Student: The chemical problem here is a mixed surface. The target offers greasy side chains (F17, F18, I23, L53) set among charged ones (E20, E24, E45 and D49 negative, R34 and R44 positive). A binder has to cover the grease without mishandling the charge. The target is nucleoside 2-deoxyribosyltransferase from the Bacillus cereus group, and the binder is a nanobody. Both are numbered straight along the chain, not by an antibody scheme.
Target sequence: MAYENTGAKKIYLASPFFCEEEIERVAFMEKVLREQGFDVFSPREHQFDQYELFSKEWREVVYLNDMKHLMEADMVVAIYDGEGEGSDQGTIFEVGAGIVAGKFVIVFTEKHDGINLMLTDSCHAFLKGRQEALDYDWKNLPTNYWHGGVR
Starting nanobody: QVQLQESGGGLVQAGGSLKLSCTASGLILTIAAMGWFRQIARKKREFVASINVFSGTTNYLDSVKGRFIISRDDAKNTLYLQMNSLKPEDTAVYYCAASWYGSGGRNEGYYRYWGQGTQVTVSS

Tutor: One caution first: nobody measured binding here, and both the structures and the effects we discuss come from a structure prediction model. In the starting model, CDR3 does most of the work, helped by CDR1 and CDR2. This start is our first working design.

Student: Begin with W100->T in CDR3. The tryptophan lies against the target's C19, E20 and I23, and its backbone hydrogen-bonds to R44. What happens?

Tutor: The mutant ranks lower and is expected to reduce affinity, so the working design stays. The model can't place T100 with confidence, so there are no new contacts to read. Probably the small threonine cannot replace the broad tryptophan surface.

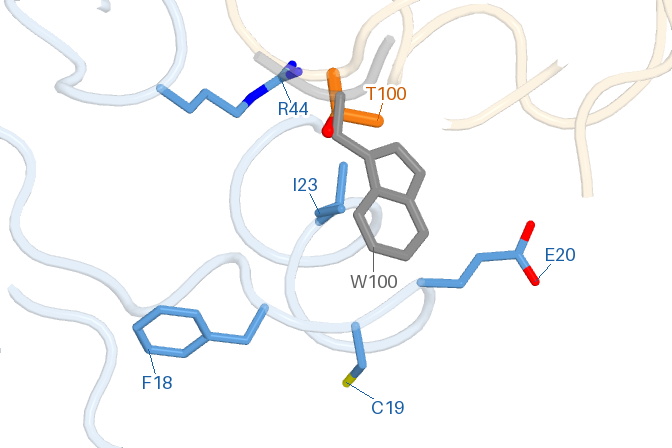
W100->T, with the old side chain in gray, the new one in orange and target residues including C19, E20, I23 and R44 in blue. These views use one predicted model apiece and draw its polar contacts as dashes; some don't hold up in repeat predictions, and the text doesn't count them.

Student: Next is Y113->N, also in CDR3. The tyrosine hydrogen-bonds to the target's E20.

Tutor: This mutant also ranks lower than the working design, which we keep. N113 has no reliable placement. The shorter side chain may fail to reach E20, but that is only a guess.

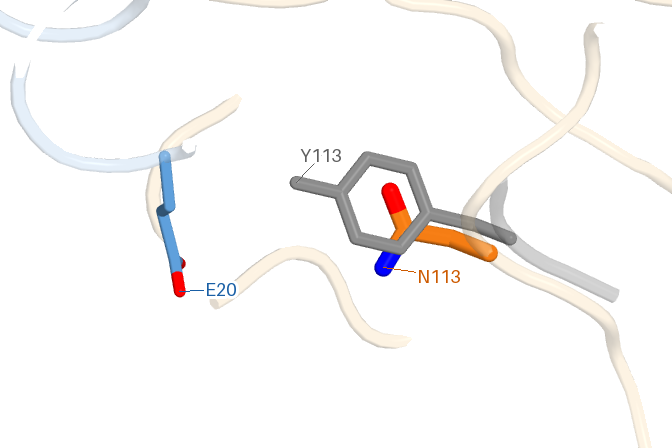
Y113->N beside the target's E20.

Student: Now a double edit, W100->Y/G102->A. W100 we know; G102 pairs backbone to backbone with the target's R44. Does keeping an aromatic ring at 100 help?

Tutor: Not visibly. The pair is expected to reduce affinity, and the working design is unchanged. Neither new residue is placed confidently. Tyrosine is smaller than tryptophan, which may matter, but the two edits can't be separated.

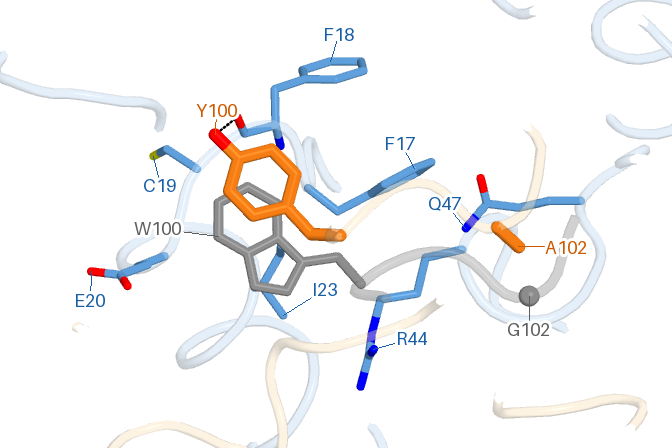
W100->Y/G102->A, drawn with target residues including E20, I23, R44 and Q47.

Student: Then Y101->L, on its own. The tyrosine's side chain hydrogen-bonds to the backbone of the target's F17 and also rests against that residue.

Tutor: It ranks lower, and the working design stands. The model gives no trustworthy position for L101. Leucine is greasy but cannot form a side-chain hydrogen bond, a likely part of the loss.

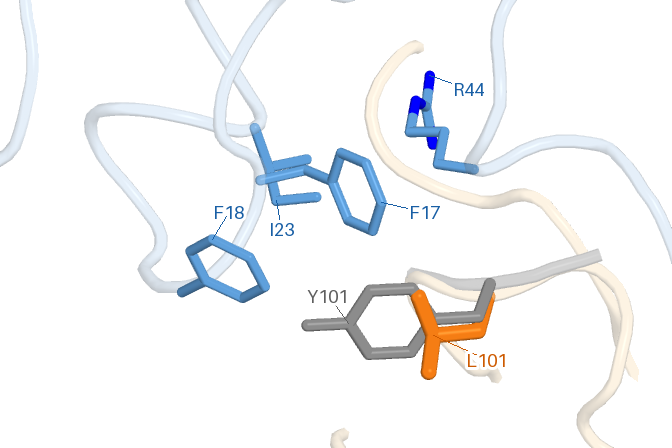
Y101->L near the target's F17, F18, I23 and R44.

Student: What about W100->Y/Y110->N? Y110, further along CDR3, leans on the target's L53.

Tutor: Predicted affinity drops again, so we carry nothing forward. Both new side chains lack a dependable pose. Each edit gives up aromatic surface, a plausible cause, though the shares are unknown.

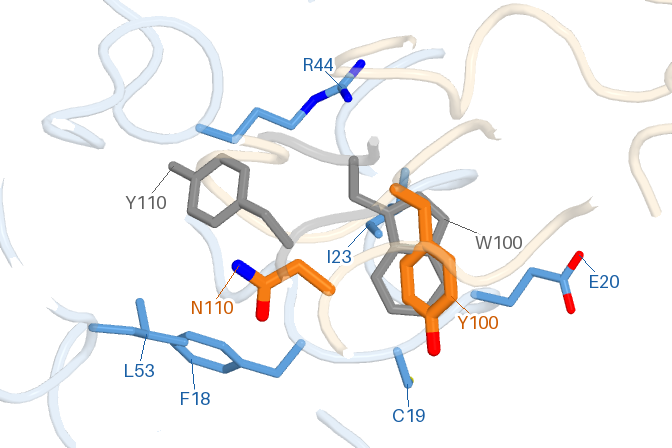
W100->Y/Y110->N, with target residues including E20, I23, R44 and L53.

Student: Y101->Q/G102->D keeps a polar group at 101 and puts a negative charge at 102, where the glycine's backbone meets the target's R44.

Tutor: That mutant ranks lower as well, and the working design remains. Neither residue is confidently placed. Glutamine can hydrogen-bond but has no aromatic ring, which may count against it; the aspartate's share is unclear.

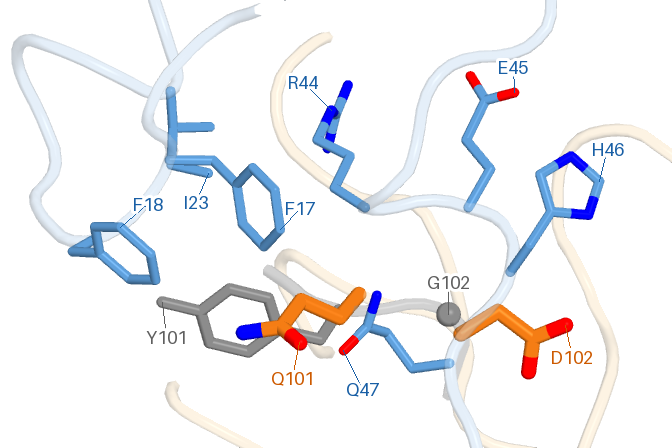
Y101->Q/G102->D, with target residues including F17, R44 and Q47.

Student: L29->E/W100->Y brings in CDR1. L29 touches the target only through a backbone hydrogen bond to R44.

Tutor: The pair is expected to reduce affinity, and the working design holds. Again there is no reliable pose. Tyrosine's smaller surface at 100 could account for it, but this mutant can't say whether E29 also hurts.

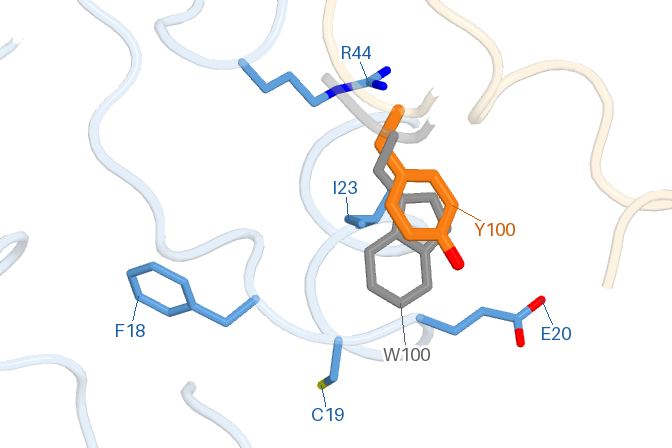
The W100->Y part of this mutant, beside target residues including C19, E20, I23 and R44.

Student: Now S103->V/G104->E, in the middle of CDR3. S103 sits against the target's Q47, while G104 only grazes D49. Isn't a glutamate near an aspartate risky?

Tutor: It looks so, yet this mutant ranks higher and becomes the working design. V103 now rests on D49, and E104's backbone hydrogen-bonds to D49, although their like charges sit close. Y101 gains contact with R44 and Q47, and Y110 with D49; N52 in CDR2 loses its hydrogen bond to E45's backbone. The added contacts probably outweigh the repulsion, with credit shared between the edits.

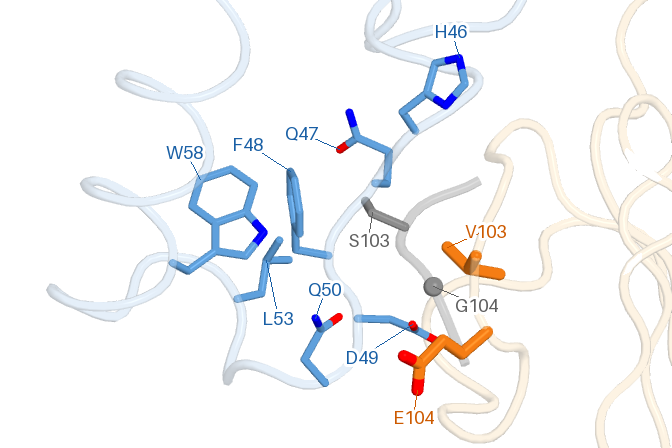
S103->V/G104->E, with target residues including Q47, D49 and L53.

Student: From that new working design, Y110->H/Y113->A. Y110 touches D49 and L53, and Y113 still hydrogen-bonds to E20.

Tutor: The mutant ranks about level, so the working design isn't replaced. H110 keeps D49 but loses L53, and A113 has no lasting target contact. N52 regains its bond to E45's backbone, so gains and losses may roughly cancel. It also weakens our guess about Y113->N: losing the E20 bond need not be costly in every setting.

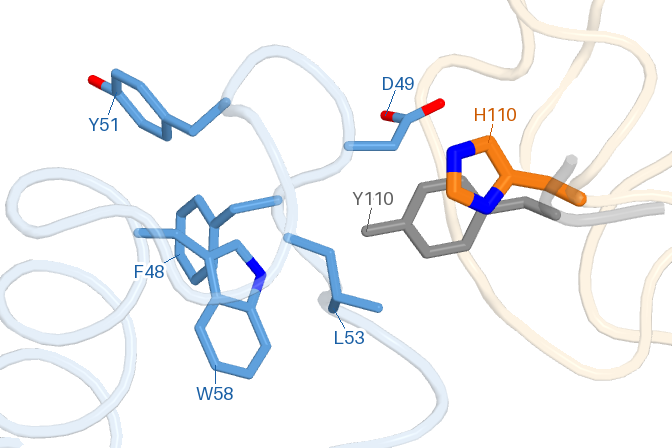
The Y110->H part of this mutant, near target residues including D49 and L53.

Student: L27->V/T30->D returns to CDR1. L27 rests on the target's E20; T30 touches I23 and E24, and its backbone hydrogen-bonds to R44.

Tutor: This one ranks far lower, and the working design stays. Neither residue gets a confident pose. A negative charge beside E24 would probably be repelled, but L27->V came along, so the blame isn't settled.

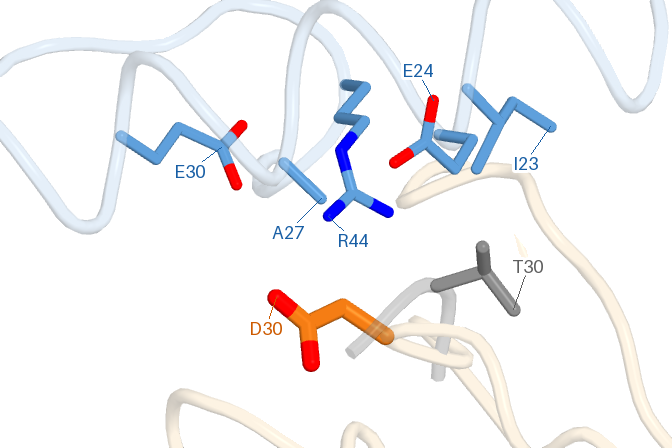
The T30->D part of this mutant, with target residues including I23, E24 and R44.

Student: N107->D/Y110->W next. N107 makes only slight contact with D49, and Y110 is as before.

Tutor: It ranks higher and is the new working design. W110 touches Q47 as well as D49 and L53, while D107 has no lasting contact with the target. The larger aromatic surface is a likely reason, though the edits were not tested apart.

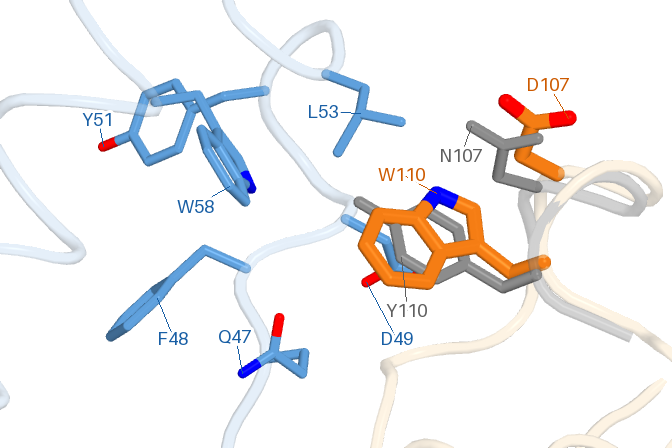
N107->D/Y110->W, with target residues including Q47, D49 and L53.

Student: F54->N/W100->E pairs CDR2 with CDR3. F54 leans on the target's E45, and W100 has its usual contacts.

Tutor: The mutant is expected to reduce affinity, so the working design is kept. Here the model does show contacts. N54 still touches E45. E100 keeps I23 and the backbone bond to R44, but puts its negative charge near E20, a probable source of repulsion. The hydrogen bonds from L29 and Y113 disappear, while R112 gains a salt bridge to E20.

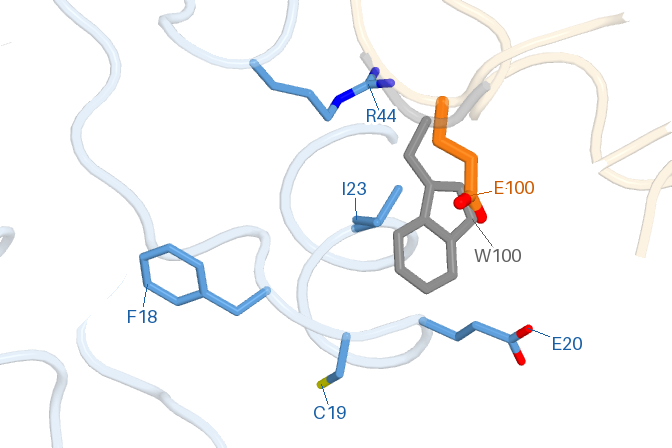
The W100->E part of this mutant, with target residues including E20, I23 and R44.

Student: T30->N/R106->I now. T30 touches I23 and E24, and R106 barely reaches D49.

Tutor: No real change in rank, and the working design stays put. N30 keeps I23 and the backbone bond to R44 but drops E24; I106 still only brushes D49. Asparagine is polar and uncharged like threonine, which may be why it is tolerated.

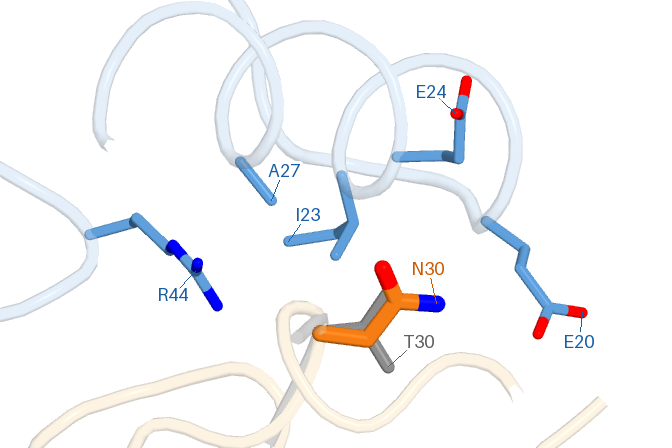
The T30->N part of this mutant, with target residues including I23, E24 and R44.

Student: T30->I/G102->T? G102's backbone now pairs with both R44 and Q47.

Tutor: That ranks far lower, and the working design is untouched. Neither new residue is placed with confidence. Isoleucine loses threonine's polarity and threonine adds bulk at 102; either could hurt, and the pair can't tell us which.

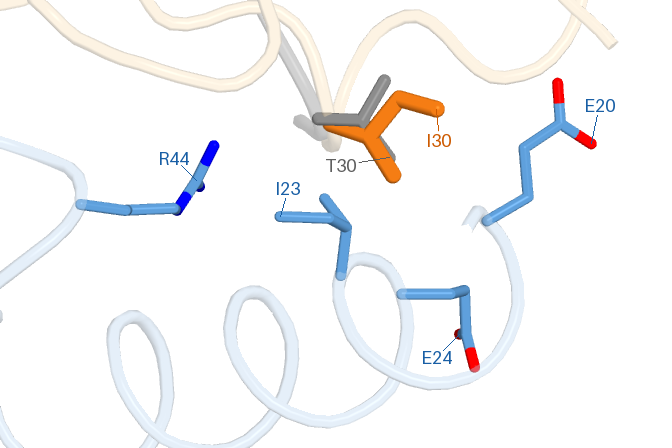
The T30->I part of this mutant, with target residues including I23, E24 and R44.

Student: L29->Q, alone this time. The old leucine offers its backbone bond to R44.

Tutor: It ranks about the same, so we keep the working design. Q29 holds that backbone bond and also touches the target's A27. The side chain seems to matter little, since the main contact is made by backbone.

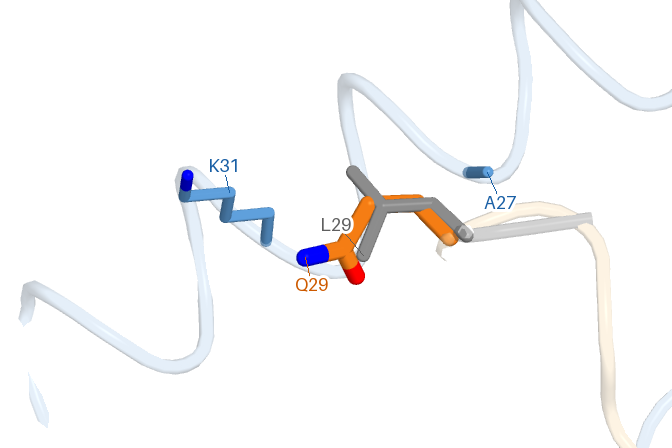
L29->Q near the target's A27 and K31.

Student: A32->G/W100->F. A32 is in CDR1 and just grazes R44; W100 is the familiar tryptophan.

Tutor: Far lower, and the working design remains. There is no confident pose. Phenylalanine is aromatic but smaller than tryptophan, a possible reason, though A32->G may contribute.

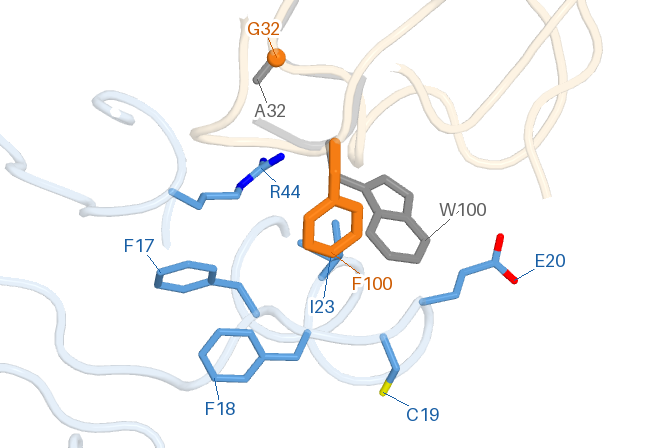
A32->G/W100->F laid onto the earlier design's pose, with target residues including E20, I23 and R44.

Student: L29->P, then, with the same backbone bond to R44 at stake?

Tutor: Roughly level again, with no replacement of the working design. P29 keeps the bond to R44, which fits the idea that this side chain is not critical.

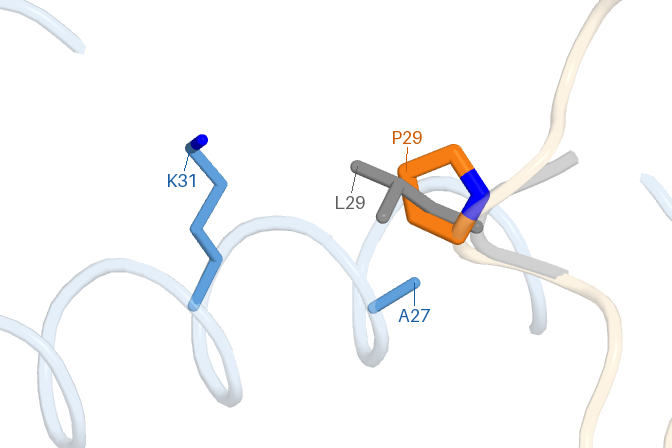
L29->P near the target's A27 and K31.

Student: And R112->Q, in CDR3? In the working design R112 has no lasting contact with the target.

Tutor: It ranks higher and is carried forward. Q112 makes no lasting contact either, so the contacts don't explain the gain. Because the edit was made alone, though, the predicted benefit belongs to it.

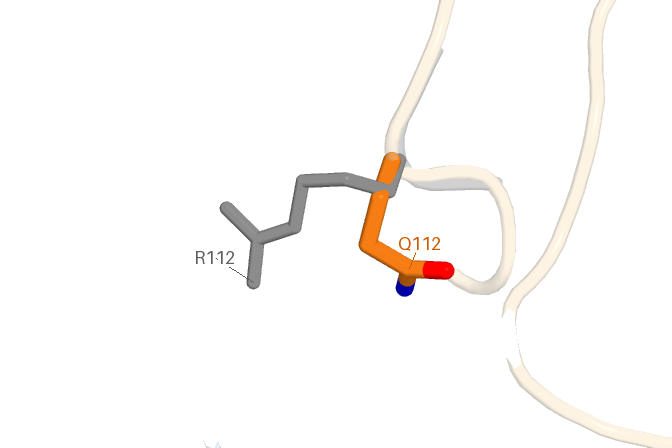
R112->Q, where no target residue is close enough to be drawn.

Student: Is that where the working design ends up?

Tutor: Yes, that was the last edit. The overall best carries S103->V, G104->E, N107->D, Y110->W and R112->Q, and is predicted to rank far above the start.
Final nanobody: QVQLQESGGGLVQAGGSLKLSCTASGLILTIAAMGWFRQIARKKREFVASINVFSGTTNYLDSVKGRFIISRDDAKNTLYLQMNSLKPEDTAVYYCAASWYGVEGRDEGWYQYWGQGTQVTVSS

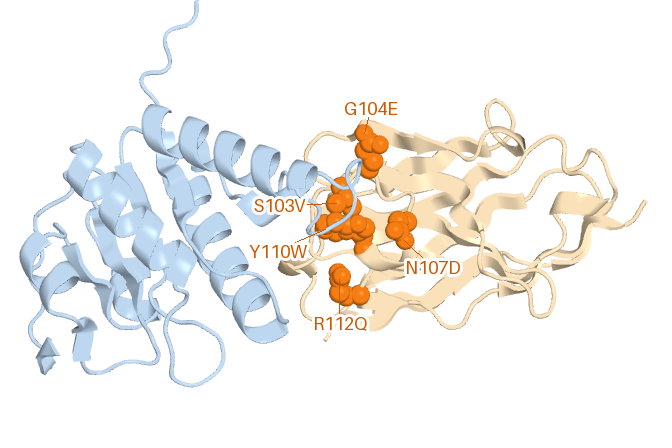
The whole final complex, with the target in pale blue, the binder in pale orange and the side chains that differ from the start as orange spheres.

Student: So what does this target want from a binder?

Tutor: The predictions favor a CDR3 that carries most of the interface. At 100 they favor tryptophan, against C19, E20 and I23: threonine alone ranks lower, and tyrosine, phenylalanine and glutamate do too, though always with partner edits. At 101 they favor tyrosine, which offers both a ring and a hydrogen bond to F17's backbone. Glycine looks best at 102, beside R44 and Q47, but every replacement there came with another edit.

Around Q47, D49 and L53, valine at 103, glutamate at 104 and a large aromatic at 110 are favored, with credit shared inside each pair. Glutamine at 112 helps for reasons the contacts don't show.

Student: And CDR1?

Tutor: Position 30 seems to want a small, polar, uncharged side chain near I23 and E24. Aspartate and isoleucine both sit in mutants that fall far, though each had company. Position 29 is forgiving, since glutamine and proline both hold level. Y113 is less certain: asparagine ranks lower, yet alanine paired with Y110->H does not.

Student: What should I avoid?

Tutor: Shrinking W100, or placing negative charge near E20 or E24. E104 beside D49 shows that like charges aren't always ruinous, so weigh each charge with its surroundings.